# Nanobody substitutions against a Winogradskyella DUF4252 protein

An asparagine on a helix of the target, the DUF4252 domain-containing protein of Winogradskyella sediminis, forms hydrogen bonds with the starting nanobody's CDR1 backbone. Beside it, leucines and isoleucines from the helix and a neighbouring strand make a hydrophobic patch. Every structure and binding outcome here comes from computation, with no experimental measurement.

Target: MIQSIKKSIVVLLLVTAFTSCNQGPTLQTYYVDNELKPGFASFDVPTSFINVEKVDLTEEQEEAYNSVDKLNVLTFMTEDTNAEEYKLELAKVNTILKDSKYEELIRGGNPKDGKFVVKFLGDLDNVDELILFGHAKNRGFIIARVLGDDMNANKLISLSSVLEKADFDENQLNGLTDFFK

Starting nanobody: QVQLVESGGGLVQAGGSLRLSCAVSGRPVVIFAMGWFRQAPGKEREFVATINNLRVKDLYADSVKGRFTISRDTAKNMVFLQMNSLKIEDTALYYCAVQTKYSSDDGTDPNDYNYWGQGTQVTVSS

Co-folded model of the target and the binder:
Amino acid sequence: MIQSIKKSIVVLLLVTAFTSCNQGPTLQTYYVDNELKPGFASFDVPTSFINVEKVDLTEEQEEAYNSVDKLNVLTFMTEDTNAEEYKLELAKVNTILKDSKYEELIRGGNPKDGKFVVKFLGDLDNVDELILFGHAKNRGFIIARVLGDDMNANKLISLSSVLEKADFDENQLNGLTDFFK
Amino acid sequence: QVQLVESGGGLVQAGGSLRLSCAVSGRPVVIFAMGWFRQAPGKEREFVATINNLRVKDLYADSVKGRFTISRDTAKNMVFLQMNSLKIEDTALYYCAVQTKYSSDDGTDPNDYNYWGQGTQVTVSS
């Protein structure tokens, strides 16, 4: 009996390892693999750091705000010595985002000032993750994964006007704000 | 497919009011903006008002500011145009439109809108 359980556990572990090996990279795995490497910085930004008490929210905006738990952010900052690493890492992120499961909502910017894209995982009415990706040659890149429950794409995009008026806890966001300077 | 149906047009005396409605139906899409445009006989289609999901503030053509109000019911995918103090110059075929592809423009360009209704006639008499 004990010997049969040990064999079953080994077989189960082998099966899970094979299924993991068959999965392509995701933004989640990219984050975990890189968050401690030189040039990278990671941030968990709970929605409590984004104060909306002074903002008159529509019902749609209130539902969207309450559906978000946090932003999971990864930055890569360029310096004089890491230009080649920047190119390689940017190419990896672009390759990940080419997977058809990352559906595009918004694309903009220009090569001089920087480019951005907004994508999502899941369905329009049941968003698993909203992805904010921006990059500029003289700055680096930023990936933000918007995480929560019962998220809806139309409701989430309505939050952009709320964020213009929101009160941010800058003491908790100081490291992140260095990227935008 | 995505379909837009306008209603609420008609004949009204100058100084009167009308409320236009537009219902959006069909497959689910992300809507970045909803707008009203109008076309008078012999003229090009012109911008009237837009409500944008990404902006704080609605936009209006100068000729209608203070008289027209755009609003929406996002749960029902509807947009409305309340038209007050109507003038003879407001006589036109009024179109509802939605933008389902992102644009950095302000939503006043009809070329930014992907889906259009058939229009509803507004006629203002003296």

Numbering is sequential along each chain, not by an antibody scheme. Substitutions are always in the nanobody, and each mutant is built on and compared with the template, meaning the best design so far.

## 1. P28L and L54W

P28 in CDR1 grazes target L124, while L54 in CDR2 packs against target I106 and I157 and hydrogen-bonds to S160 through its backbone. The pair brings a large predicted loss and is dropped. No reliable pose emerges. Tryptophan may be too bulky here, but losing the rigid proline could also matter.

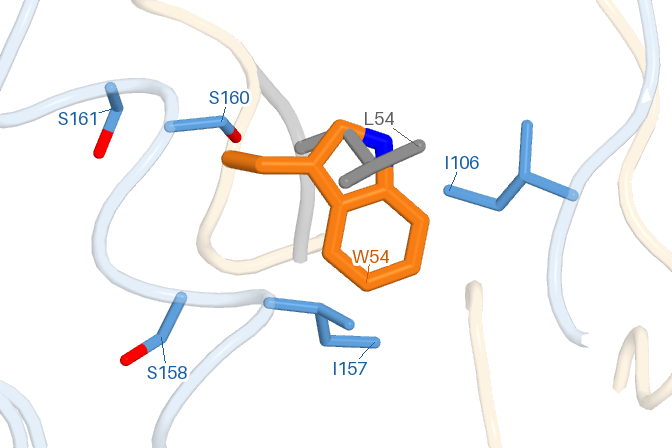
L54W, overlaid on the template's pose near target I106, I157 and S160, with the old side chain gray, the new one orange and target residues blue. Here and below, any dashes link polar atoms that lie close in one sampled model; a bond that most other predictions lack is treated as absent in the text.

## 2. F32I

F32 in CDR1 lies against target L105, I106 and I157. With isoleucine there, the mutant ranks worse and is set aside. Its placement is uncertain, but a shorter, branched side chain probably covers less of the patch than the ring does in this template.

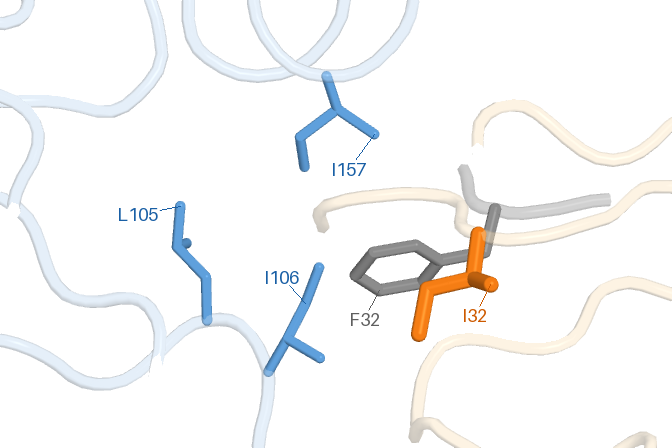
F32I with target L105, I106 and I157.

## 3. V56G

V56 in CDR2 rests on target S161 and K165. The glycine mutant scores far below the template, which stays. The model finds no dependable pose. Removing the side chain and loosening the backbone may cost CDR2 support that it needs at this stage.

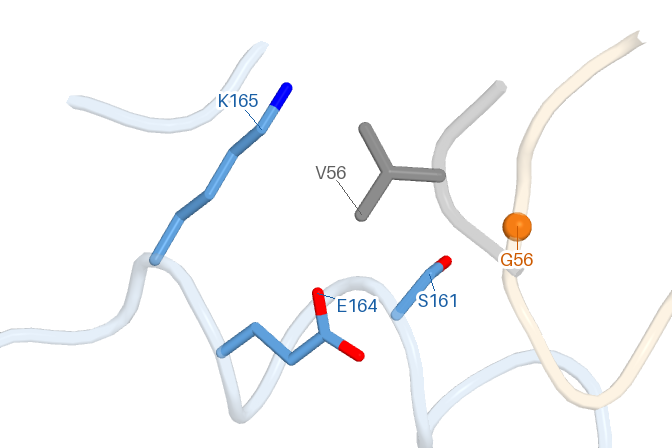
V56G, overlaid on the template's pose near target S161, E164 and K165.

## 4. R55L

R55 in CDR2 only brushes target S161. Leucine gives a predicted gain, and this mutant becomes the template.

L55 has equally little contact, but other nanobody residues shift. V56 leaves target S161 and picks up Q61 and S158, N53 comes off target I157, and framework T74 comes off target E60. The benefit may come from the loop resettling once the long, charged arginine is gone.

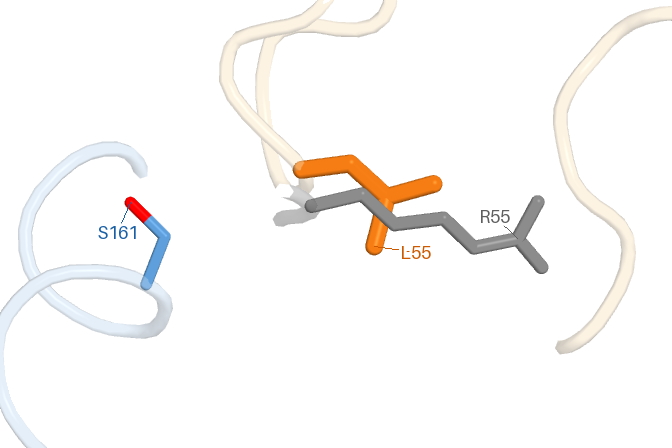
R55L beside target S161.

## 5. V30L and V56G

V30 in CDR1 now contacts target L105, L124, N154 and I157, and V56 contacts target Q61 and S158. The double mutant ranks worse and is not kept.

L30 trades target L124 for A153, while G56 merely skims target S161. Nanobody N53 gains packing on target S158 and a hydrogen bond to the N154 backbone. These additions may not make up for the lost V56 packing, though the two substitutions cannot be separated.

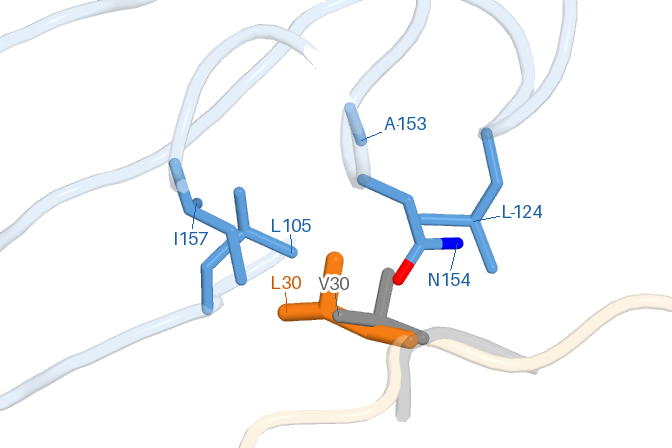
V30L among target L105, L124, A153, N154 and I157.

## 6. V30L and F32I

Both substitutions are in CDR1, where V30 touches target L105, L124, N154 and I157, and F32 touches I106 and I157. The result is a predicted loss, so the template is unchanged.

L30 spreads over target L105, I106, A153, N154 and I157, while I32 keeps only I106. Nanobody P28 gains target L124 and Y102 gains G108 and F116, but V56 loses Q61. With so much added packing, the contacts do not readily explain the loss.

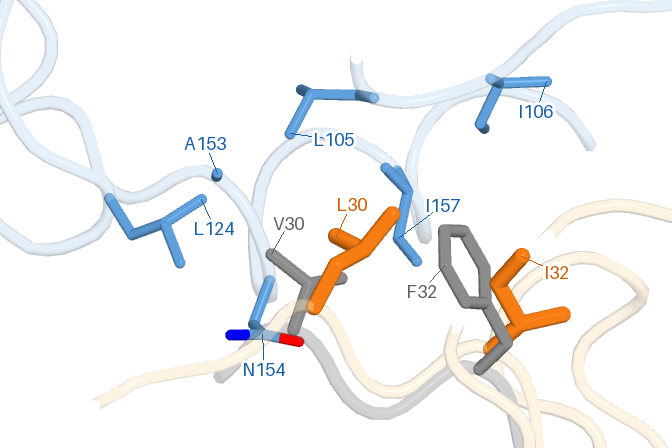
V30L and F32I with target L105, I106, L124, A153, N154 and I157.

## 7. F32I, V56G and T100S

F32 packs against target I106 and I157, and V56 against Q61 and S158. T100 in CDR3 has no lasting contact with the target. This mutant scores above the template, and all three substitutions are carried forward.

I32 retains target I106, G56 grazes S161, and S100 still makes no steady contact. CDR1 picks up packing elsewhere, with P28 on target L124 and D125 and I31 on N154. The smaller side chains may together let the loops settle differently. F32I and V56G each lose alone on the starting design, so context seems to matter, and none of the three can take sole credit.

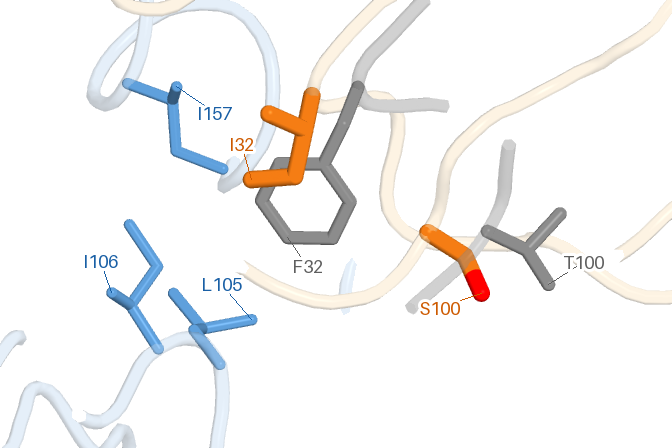
F32I and T100S, shown with target L105, I106 and I157.

## 8. V30L and S103T

In this template V30 packs only on target L124, and S103 in CDR3 has no steady target contact. The mutant ranks better and takes over as the template.

L30 reaches target L105 and I157, while T103 remains without a stable partner. Nanobody L54 moves from target I157 to I106, I32 leaves I106, and I31 loses its packing on N154. Leucine's extra length plausibly helps it span strand and helix. However, V30L also appears in two losing mutants, and an indirect effect of S103T is possible.

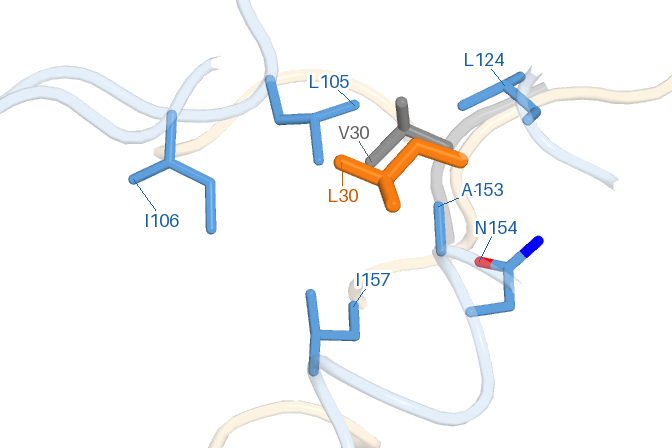
V30L against target L105, I106, L124, A153, N154 and I157.

## 9. L30I and I31T

L30 bridges target L105 and I157, and the I31 backbone hydrogen-bonds to target N154. A large predicted loss rules the pair out. No trustworthy pose is available to explain it. Branching closer to the backbone at 30, or added polarity at 31, could unsettle CDR1.

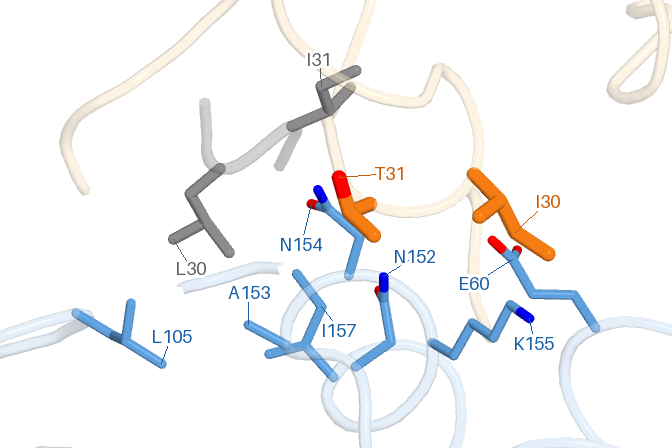
L30I and I31T, overlaid on the template's pose near target L105, A153, N154 and I157.

## 10. V29L and L55P

V29 in CDR1 hydrogen-bonds to target N154 through its backbone, and L55 lightly touches target S161. The mutant scores far below the template and is discarded.

L29 keeps the bond, and P55 skims target S160 and S161. Nanobody N53 gives up target N154 and S158 for packing on I157 and a backbone hydrogen bond to S160. L54 loses target I106 as I32 regains it. Proline restricts the backbone and may distort CDR2, although V29L could share the blame.

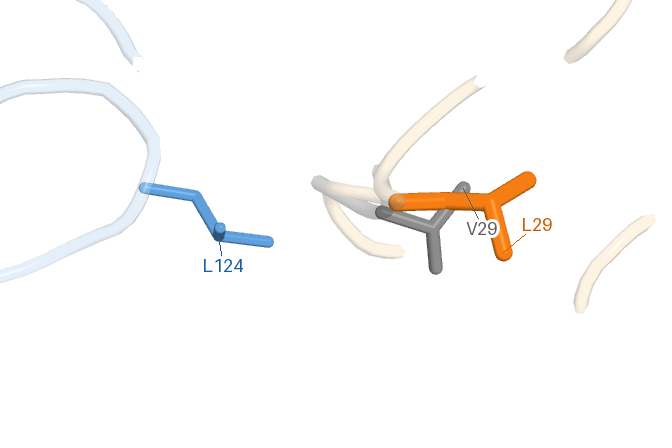
V29L near target L124.

## 11. P28K, L30V and L54I

P28 sits on target L124 and D125, and L30 on L105 and I157. L54 packs on target I106 and bonds to S160 through its backbone. Together the substitutions rank far worse, and the template stands.

K28 forms a salt bridge with target D125 but leaves L124. V30 only brushes the patch, and I54 switches to target I157 without the S160 bond. Nanobody I31 and I32 regain packing on target N154 and I106, respectively. An exposed salt bridge competes with water, so it probably cannot repay the lost leucine contacts.

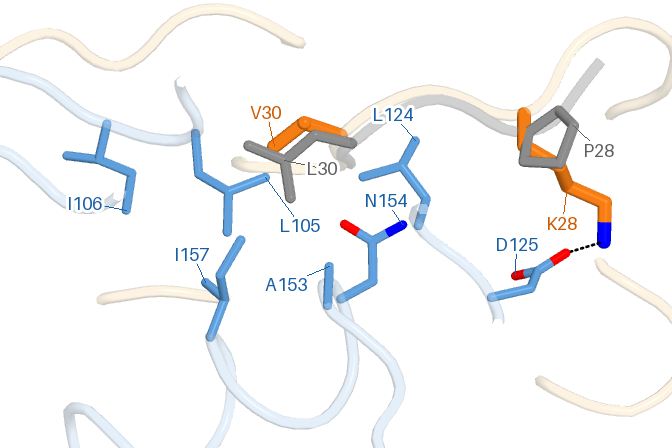
L30V and P28K with target L105, L124, D125, N154 and I157.

## 12. N53G

N53 in CDR2 hydrogen-bonds to the backbone of target N154 and packs on S158. Glycine produces a predicted loss and is not adopted. G53 makes only glancing contact with target I157 and S158. Since this is the sole substitution, the asparagine's hydrogen bond and packing likely help hold CDR2 against the helix.

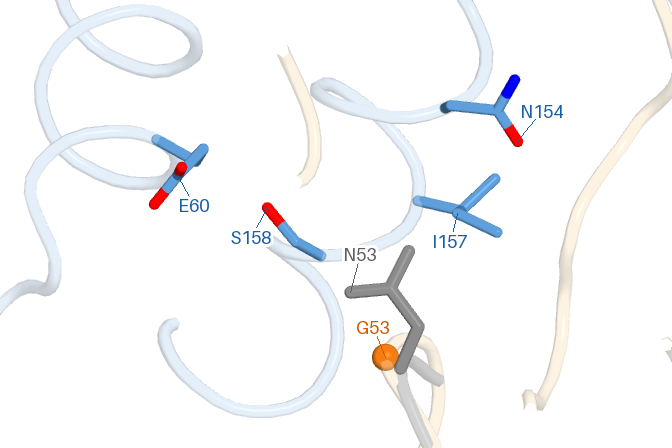
N53G beside target N154, I157 and S158.

## 13. I31V and L55V

I31 bonds to target N154 through its backbone, and L55 just reaches target S161. The double valine mutant scores below the template, which is retained. V31 preserves the bond, V55 brushes target S160 and S161, and nanobody I32 picks up target I106. These small contact changes leave the loss unexplained.

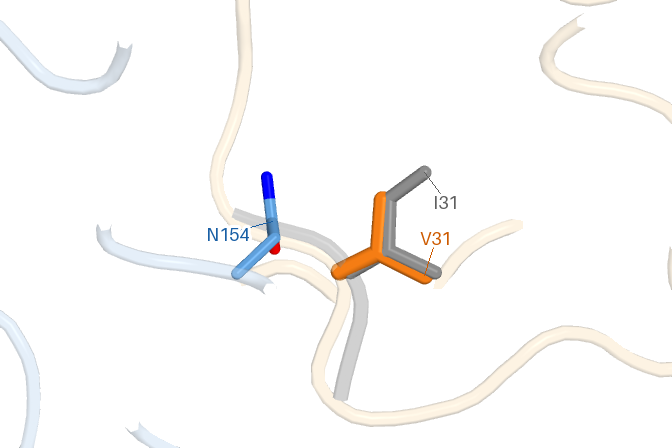
I31V next to target N154.

## 14. L30W

L30 lies between target L105 and I157. With tryptophan in its place, the mutant ranks far worse and is rejected.

W30 hydrogen-bonds to the backbone of target L105 and packs on L105, I106, A153, N154 and I157. Nanobody L54 also gains target I157, but N53 loses both its N154 bond and its S158 packing. The large ring appears to make its contacts at the expense of CDR2's hold on the helix.

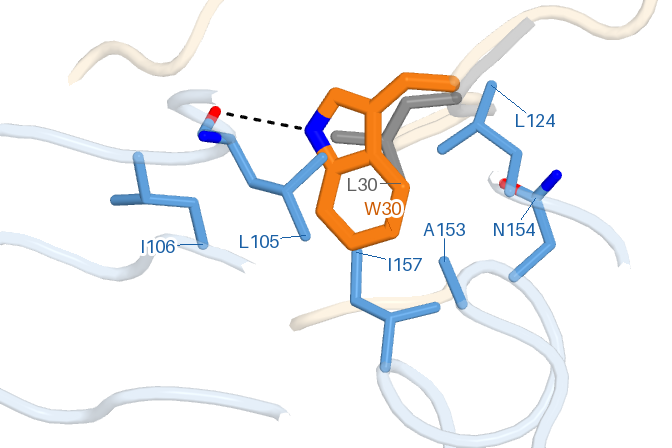
L30W among target L105, I106, L124, A153, N154 and I157.

## 15. L54S

L54 packs against target I106, with its backbone bonded to S160. Serine causes a large predicted loss and is not kept. The backbone bond survives, but the I106 packing disappears and nanobody L30 loses target I157. A small polar side chain probably leaves this hydrophobic surface poorly covered.

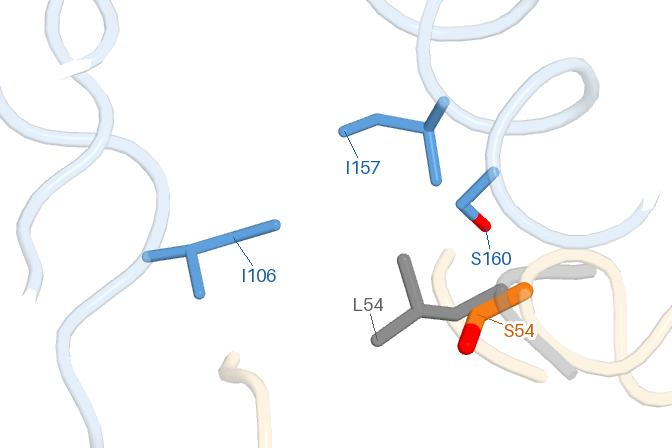
L54S with target I106, I157 and S160.

## The resulting design

The best design overall is mutant 8, carrying V30L, F32I, R55L, V56G, T100S and S103T. It ranks far better than the starting nanobody, with moderate confidence in its predicted interface.

Final nanobody: QVQLVESGGGLVQAGGSLRLSCAVSGRPVLIIAMGWFRQAPGKEREFVATINNLLGKDLYADSVKGRFTISRDTAKNMVFLQMNSLKIEDTALYYCAVQSKYTSDDGTDPNDYNYWGQGTQVTVSS

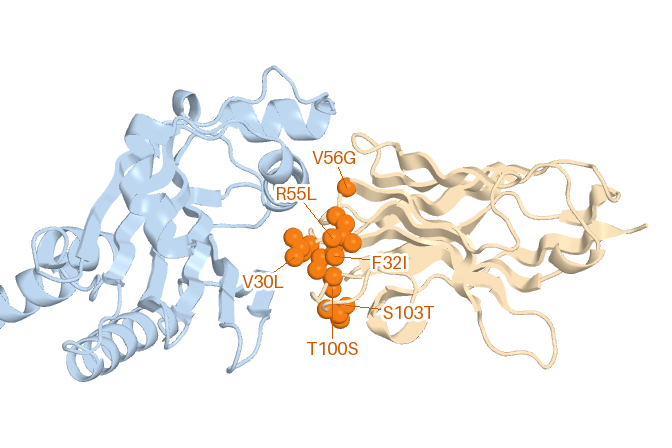
The whole final complex, with the target pale blue, the nanobody pale orange and side chains that differ from the start as orange spheres.

## What this target wants from a binder

The predictions favor medium-sized hydrophobic side chains over target L105, I106 and I157, supplied here by nanobody L30 and L54. Hydrogen bonds hold the adjacent helix: the V29 and I31 backbones bond to target N154, the N53 side chain to the N154 backbone, and the L54 backbone to S160. At the edges, P28 covers target L124 and D125, and Y102, never varied, covers I106, R107, G108 and F116. Leucine is preferred to arginine at 55 despite little contact, while I32 and G56 are favored only in combination with other changes.

The predictions disfavor tryptophan at 30, glycine at 53 and serine at 54, each tested alone. Mutants that replace P28, shrink I31 or put proline at 55 also lose, though always alongside other substitutions. Extra contacts or a new salt bridge do not appear to be worth disturbing the leucine packing or the hydrogen bonds to the helix.